# Substitution by substitution: a nanobody against an actinomycete protein

The target is a protein from Actinomycetes annotated as polyketide cyclase / dehydrase and lipid transport.

Target sequence: MERPPWVRSVSPPRRVWVQVRRLLRPGVDDYGPRNSAALRVEPEVPGMLHEWIQREEGGWLGMVTVQLVSADEQWSLTVTIPVPAHLIRRRGMTRRDRLRDERRTHG

Starting nanobody, numbered sequentially rather than by an antibody scheme: QLQLVESGGGLVQAGGSMRLSCAASGSISNYIMGWHRQAPGKQRELVAAIWLDYAEYDDSVKGRFTISRDNTKNTVYLQMNSLKVEDTAVYYCARKRGSYSSGPNYWGQGTQVTVSS

This is the structural model for those sequences.
Amino acid sequence: MERPPWVRSVSPPRRVWVQVRRLLRPGVDDYGPRNSAALRVEPEVPGMLHEWIQREEGGWLGMVTVQLVSADEQWSLTVTIPVPAHLIRRRGMTRRDRLRDERRTHG
Amino acid sequence: QLQLVESGGGLVQAGGSMRLSCAASGSISNYIMGWHRQAPGKQRELVAAIWLDYAEYDDSVKGRFTISRDNTKNTVYLQMNSLKVEDTAVYYCARKRGSYSSGPNYWGQGTQVTVSS
Repeated sequence: MERPPWVRSVSPPRRVWVQVRRLLRPGVDDYGPRNSAALRVEPEVPGMLHEWIQREEGGWLGMVTVQLVSADEQWSLTVTIPVPAHLIRRRGMTRRDRLRDERRTHG
Repeated sequence: QLQLVESGGGLVQAGGSMRLSCAASGSISNYIMGWHRQAPGKQRELVAAIWLDYAEYDDSVKGRFTISRDNTKNTVYLQMNSLKVEDTAVYYCARKRGSYSSGPNYWGQGTQVTVSS
């Protein structure tokens, strides 16, 4: 089955940063005692972007592989999750890649 | 305090191969690990990086160098093949987490690689 136009592959997967703290904000009643064995939610984590998928209302979600880690680093989860485009930014390696990214926005 | 210790450097003829190792005193599984190099009179540059099983390379080493890691041993490797004189540098292991706004958070002491013609 051919892919629909609202599912766009990213090949090879693109290096990104994901703002997971903004994605996974707790509710007002979700705060409690600190537990170092529980999940640590960093402001940003590295990820690999595999696909763009359009939402019904027209916005784009990136399918990003991330690793979520406990605060004591004793367990982790590797998952691919949908992330709103505004919480994703490119993670560059070379000076050339950074200059190219600064001159263009990703749509 | 995380410590990163590189080993495996030395003198090698052009066209030869060498494998660098970086032993970490703590976990590397949740981080971007990288190899950087600094030739005399030049700025330190990123050569290769790995996160999970995703590797990336500077254009000057693609096809010749391979980064890998063994999380159970907290060790990162750089296999260097088809070495050229311009690969001569001190090679540093690095670990990075947090935002992208700055470079790696931890550095090793470096290991010298010298490629002779």

Every structure and binding outcome here is a computed prediction, and none has been measured.

## Variant 1: p.Ile32Met + p.Glu56Tyr

This pair is predicted to strongly destabilize the complex. In the template, meaning the best design so far, CDR1's Ile32 rests against target Trp17, Pro46 and Arg91, while CDR2's Glu56 forms a salt bridge with target Arg15 and touches Met93. The variant has no reliable pose. Losing the negative charge is a plausible cause, though either substitution could be responsible.

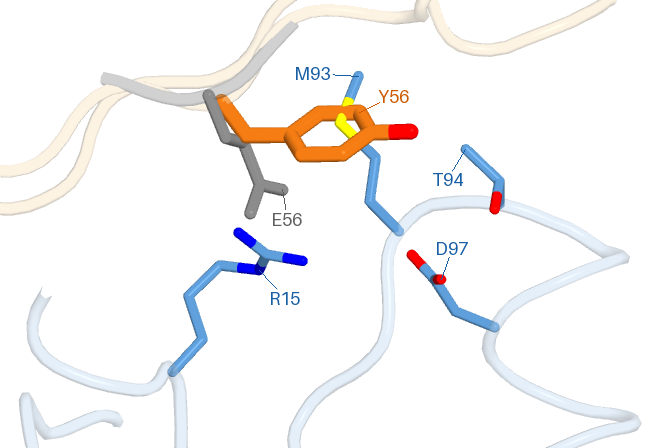
The p.Glu56Tyr site, overlaid on the template's pose near target Arg15 and Met93, with the old side chain gray, the new one orange and target residues blue. In every panel, a dashed line is a polar contact in that particular model; the text goes by what most predictions agree on, which may be fewer bonds.

## Variant 2: p.Tyr31Phe

Introducing p.Tyr31Phe impairs predicted binding. Tyr31 in CDR1 lies against target Glu73 and hydrogen-bonds to it. Phenylalanine keeps the ring but lacks the hydroxyl, and the binder can no longer be placed confidently, suggesting that the polar contact matters. Tyr31 stays.

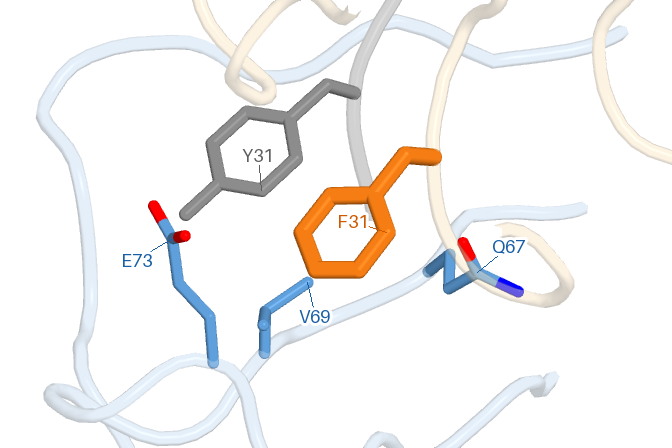
The p.Tyr31Phe site beside target Gln67, Val69 and Glu73.

## Variant 3: p.Trp51Leu + p.Glu56Ile

These CDR2 substitutions are expected to make a far less potent binder, and both are dropped. Trp51 spreads across target Pro46, Gly47, Met48 and Val66, a patch that leucine is probably too small to cover. Isoleucine, meanwhile, cannot form a salt bridge with target Arg15. No convincing pose emerges, and the two effects cannot be separated.

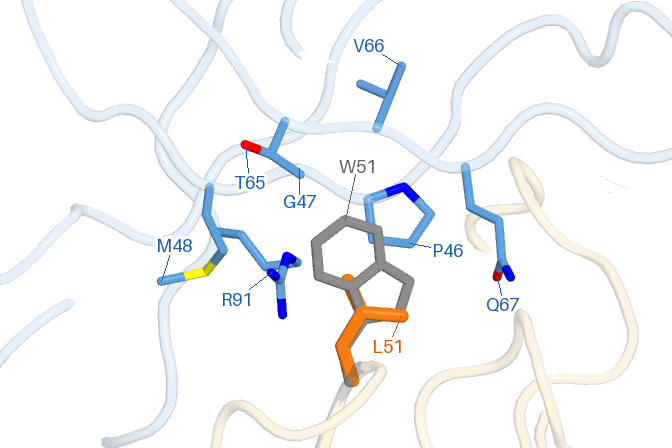
The p.Trp51Leu site, overlaid on the template's pose, with target Pro46, Gly47, Met48 and Val66.

## Variant 4: p.Asn30Arg + p.Leu52Ile + p.Glu56Asp + p.Asp58Pro

This set greatly destabilizes the modelled complex, so the template stands. CDR1's Asn30 hydrogen-bonds to target Gln67 and touches Val69. In CDR2, Leu52 also meets Gln67, and Asp58 grazes target Met93. Aspartate at 56 keeps the charge but shortens the reach toward target Arg15. With the variant's position uncertain, no single substitution can be blamed.

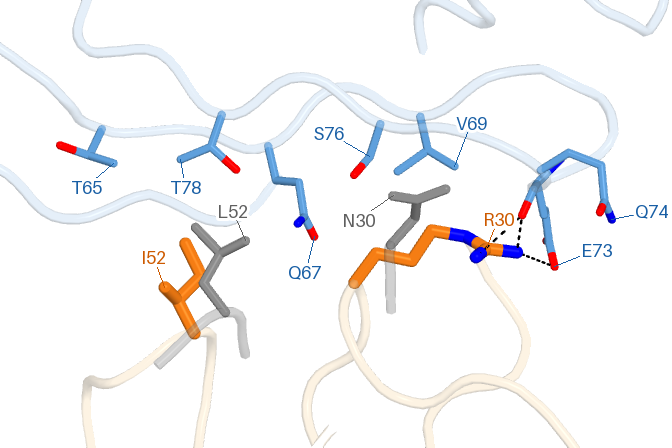
The p.Asn30Arg + p.Leu52Ile sites near target Gln67, Val69 and Glu73.

## Variant 5: p.Tyr100Val

In this binder, p.Tyr100Val has essentially no effect on predicted binding. Valine preserves this CDR3 position's contact with target Trp17 and adds one with Arg89, while binder Leu52 loses touch with target Gln67. The aromatic ring seems dispensable, but without a gain the template keeps Tyr100.

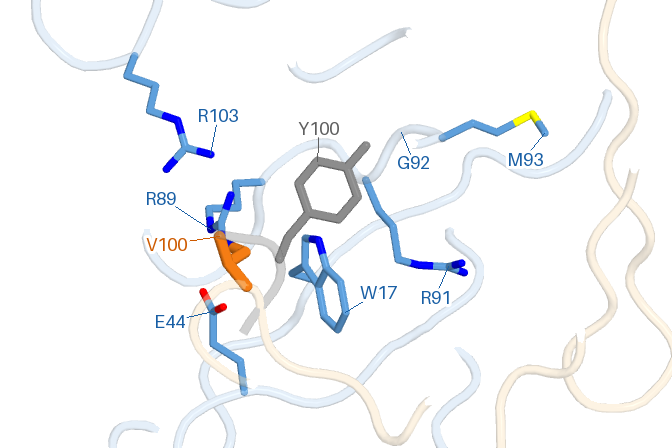
The p.Tyr100Val site with target Trp17 and Arg89.

## Variant 6: p.Asn30Pro + p.Ile32Met + p.Tyr57Phe + p.Gly98Thr

Together these are predicted to leave the binder much less potent, and none is kept. Tyr57 in CDR2 only brushes target Met93, as CDR3's Gly98 does target Trp17 and Glu44. Asn30 and Ile32 are more engaged, and proline has neither a side-chain amide nor a backbone NH to offer target Gln67. Disruption of CDR1 is plausible, but there is no trustworthy pose to confirm it.

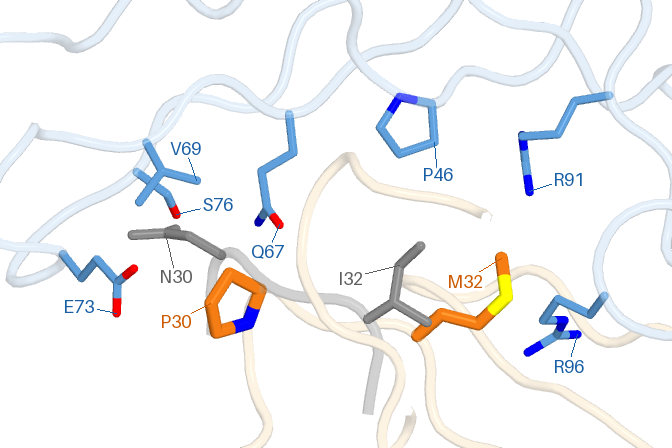
The p.Asn30Pro + p.Ile32Met sites among target Pro46, Gln67, Val69 and Arg91.

## Variant 7: p.Asn30Asp

Alone, p.Asn30Asp sharply destabilizes the predicted complex and is discarded. Aspartate is nearly the same shape as asparagine, yet the binder finds no clear placement. Its carboxylate cannot donate a hydrogen bond to target Gln67 and may be repelled by nearby target Glu73.

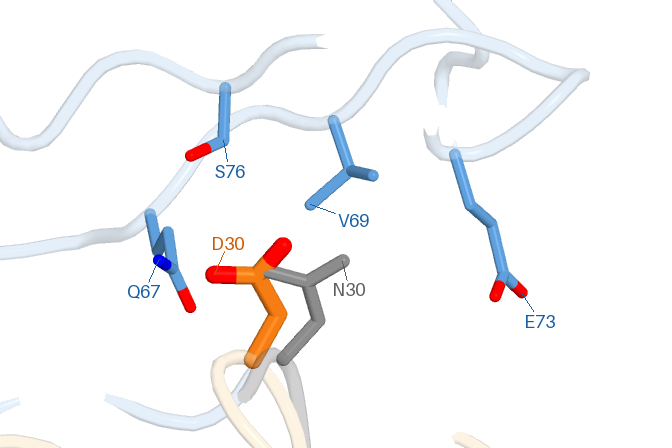
The p.Asn30Asp site, overlaid on the template's pose, near target Gln67 and Glu73.

## Variant 8: p.Asn30His + p.Tyr54Gly

Introducing this pair severely impairs modelled binding, leaving the template as it was. Histidine puts a bulkier group where Asn30 meets target Gln67, and glycine removes the CDR2 ring that lies against target Met48 and His50. Either could account for the lack of a dependable pose.

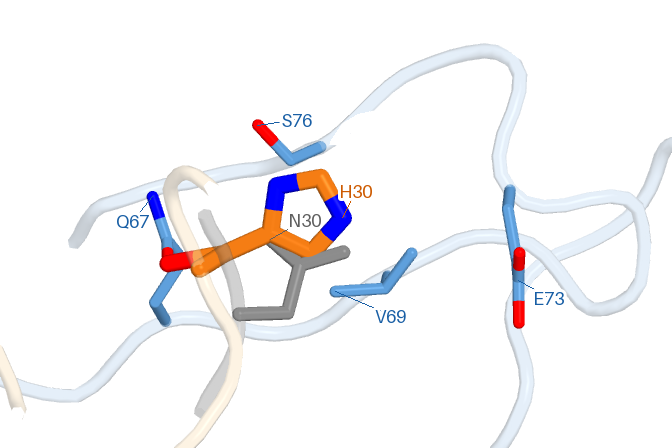
The p.Asn30His site beside target Gln67 and Val69.

## Variant 9: p.Ser29Arg + p.Tyr54Trp + p.Ala55Pro + p.Ser101Asp

This combination is expected to make the binder more potent, and it becomes the template. In CDR2, Trp54 retains the contacts with target Met48 and His50, and Pro55 now grazes target Arg15. CDR1's Arg29 brushes target Gln67, as serine did, and also Ser76. In CDR3, Asp101 gives up serine's faint contact with target Arg89.

Elsewhere, binder Glu56 gains a hydrogen bond to the backbone of target Met93, binder Ser99 settles against target Trp17, and binder Leu52 leaves target Gln67. Proline may help by stiffening the backbone next to Glu56, but its contribution is not isolated.

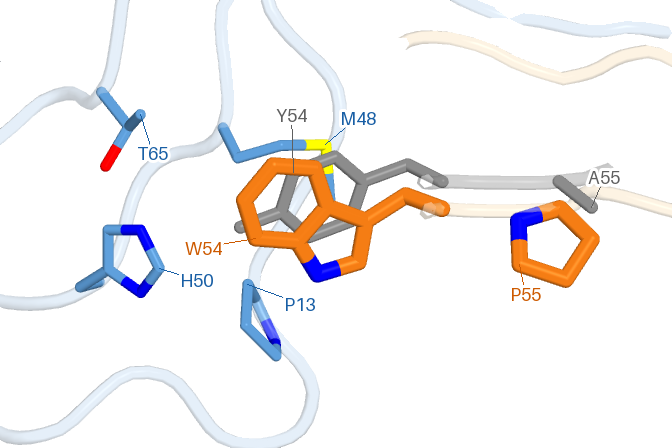
The p.Tyr54Trp + p.Ala55Pro sites with target Pro13, Met48 and His50.

## Variant 10: p.Asn30Phe + p.Tyr31Gln + p.Lys96Asp + p.Arg97Lys

These substitutions heavily destabilize the computed complex and are not kept. They replace the CDR1 side chains that hydrogen-bond to target Gln67 and Glu73. In CDR3, they reverse the charge of Lys96, which lies on target Trp17, and alter Arg97, which forms salt bridges with target Glu42 and Glu73 despite sitting near target Arg40. The resulting pose is too uncertain to show which change matters most.

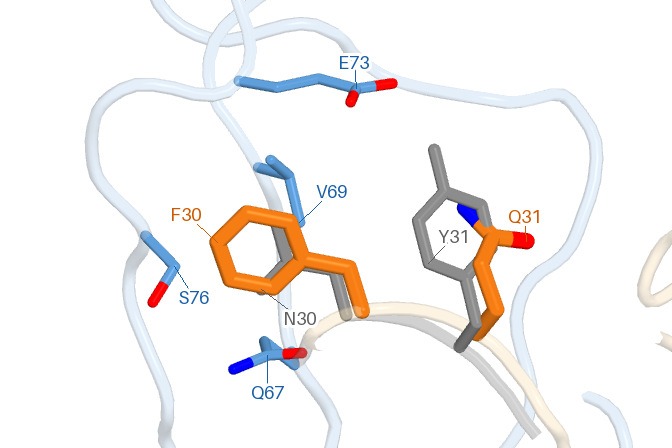
The p.Asn30Phe + p.Tyr31Gln sites near target Gln67, Val69 and Glu73.

## Variant 11: p.Asp101Tyr

Placed in the template, p.Asp101Tyr impairs predicted binding. The binder's Asp101 has no steady partner, whereas tyrosine reaches target Trp17 and the target's own Asp101. These added contacts do not explain the decline, and the aspartate stays.

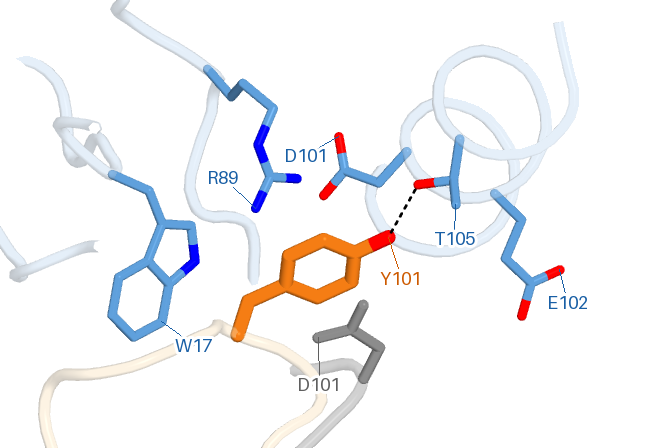
The p.Asp101Tyr site, with the template overlaid on the variant's pose, near target Trp17, Arg89 and Asp101.

## Variant 12: p.Asn30Leu

With p.Asn30Leu, the binder is predicted to be less potent than the template. Leucine touches target Val69 and Glu73 but loses the hydrogen bond and packing with Gln67. Binder Ser99 also picks up a contact with target Glu44. The new packing apparently cannot replace the link to Gln67, so Asn30 remains.

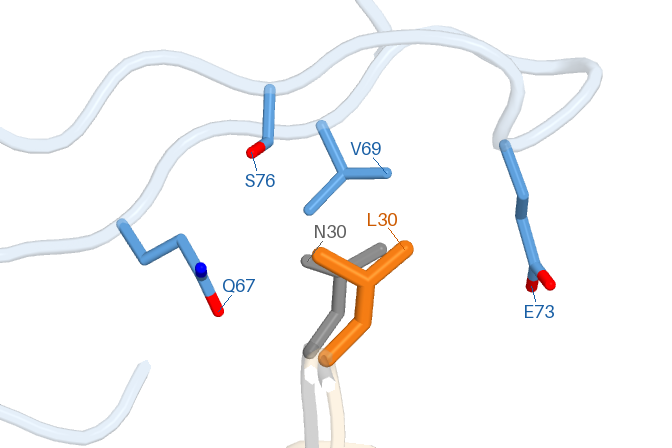
The p.Asn30Leu site among target Gln67, Val69 and Glu73.

## Variant 13: p.Trp51Tyr

This substitution strongly destabilizes the modelled complex and is rejected. Tyrosine is still aromatic, but it yields no credible pose. The target patch of Pro46, Gly47, Met48 and Val66 seems to need tryptophan's broad double ring, a reading that also fits the earlier Leu51 variant.

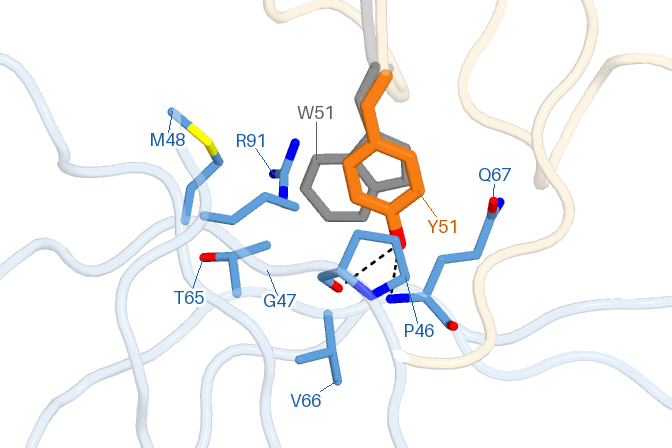
The p.Trp51Tyr site with target Pro46, Gly47, Met48 and Val66.

## Variant 14: p.Asn30Gly

Introducing p.Asn30Gly improves predicted binding and gives a new template. Glycine sheds asparagine's packing against target Gln67 and Val69 but hydrogen-bonds to Gln67 through its own backbone. Binder Leu52 also regains its contact there. Having no side chain may let the loop approach more closely or bend more comfortably, preserving the bond that leucine loses without adding aspartate's charge.

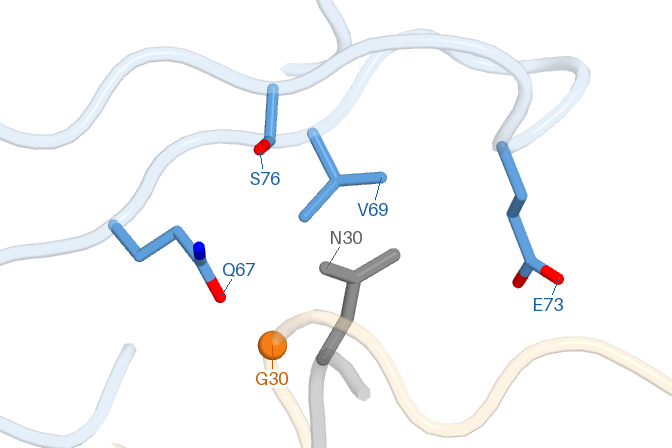
The p.Asn30Gly site beside target Gln67 and Val69.

## Variant 15: p.Trp54Tyr + p.Ser102Asp

This pair is expected to render the binder more potent, and both are carried forward. Position 54 returns to tyrosine, keeping target Met48 but losing His50. CDR3 position 102 has no steady target contact before or after. The contacts do not account for the gain, and neither substitution can take sole credit.

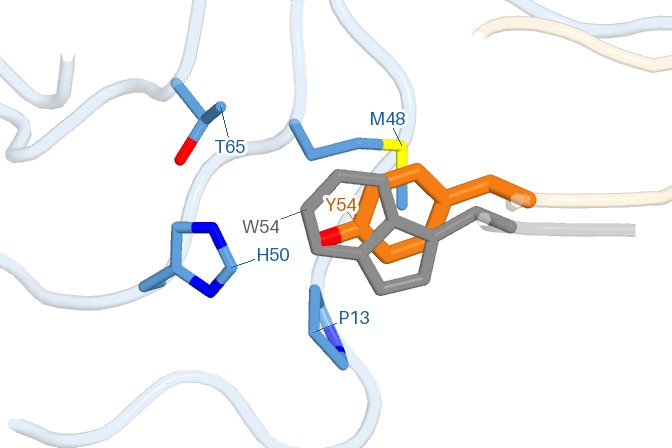
The p.Trp54Tyr site near target Met48 and His50.

## Variant 16: p.Ser27Arg + p.Glu56Leu

These substitutions greatly destabilize the predicted complex, and neither is kept. CDR1's Ser27 sits against target Glu73, where arginine offers an opposite charge but much more bulk. Leucine at 56 can form neither the salt bridge to target Arg15 nor the hydrogen bond to Met93's backbone. As with every variant that replaces Glu56, no reliable pose appears, although each also carries other substitutions.

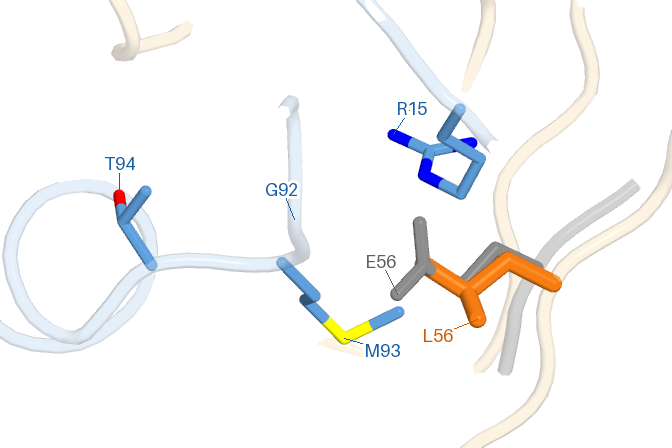
The p.Glu56Leu site with target Arg15 and Met93.

## The resulting design

The best design is variant 15, predicted to bind far better than the starting nanobody, with moderate confidence in its modelled interface. Its net changes are p.Ser29Arg + p.Asn30Gly + p.Ala55Pro + p.Ser101Asp + p.Ser102Asp.

Final sequence: QLQLVESGGGLVQAGGSMRLSCAASGSIRGYIMGWHRQAPGKQRELVAAIWLDYPEYDDSVKGRFTISRDNTKNTVYLQMNSLKVEDTAVYYCARKRGSYDDGPNYWGQGTQVTVSS

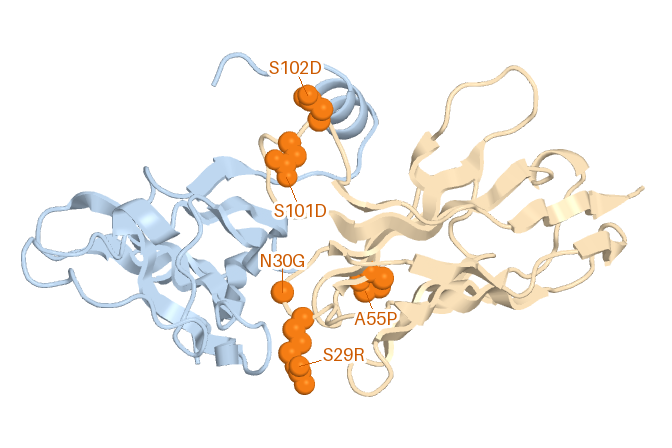
The whole final complex, with the target pale blue, the binder pale orange and side chains that differ from the start as orange spheres.

## What this target wants from a binder

The predictions favor a broad aromatic contact flanked by specific polar ones. The clearest evidence, from single substitutions, supports tryptophan at binder position 51 over target Pro46, Gly47, Met48 and Val66, tyrosine at 31 to hydrogen-bond with target Glu73, and glycine at 30 to offer its backbone to target Gln67.

Combined substitutions point less directly to glutamate at 56 for target Arg15 and Met93, isoleucine at 32 against target Trp17, Pro46 and Arg91, and an aromatic ring at 54 on target Met48. Position 100 accepts valine as well as tyrosine. The final model also pairs binder Asp58 with target Arg98 and hydrogen-bonds binder Ser99 to target Glu44 and Arg89, though no variant tests these links.

The predictions argue against a smaller side chain at 51, removing the hydroxyl at 31, aspartate or leucine at 30, and probably replacing Glu56. They also disfavor tyrosine at 101, where touching more of the target comes with weaker predicted binding.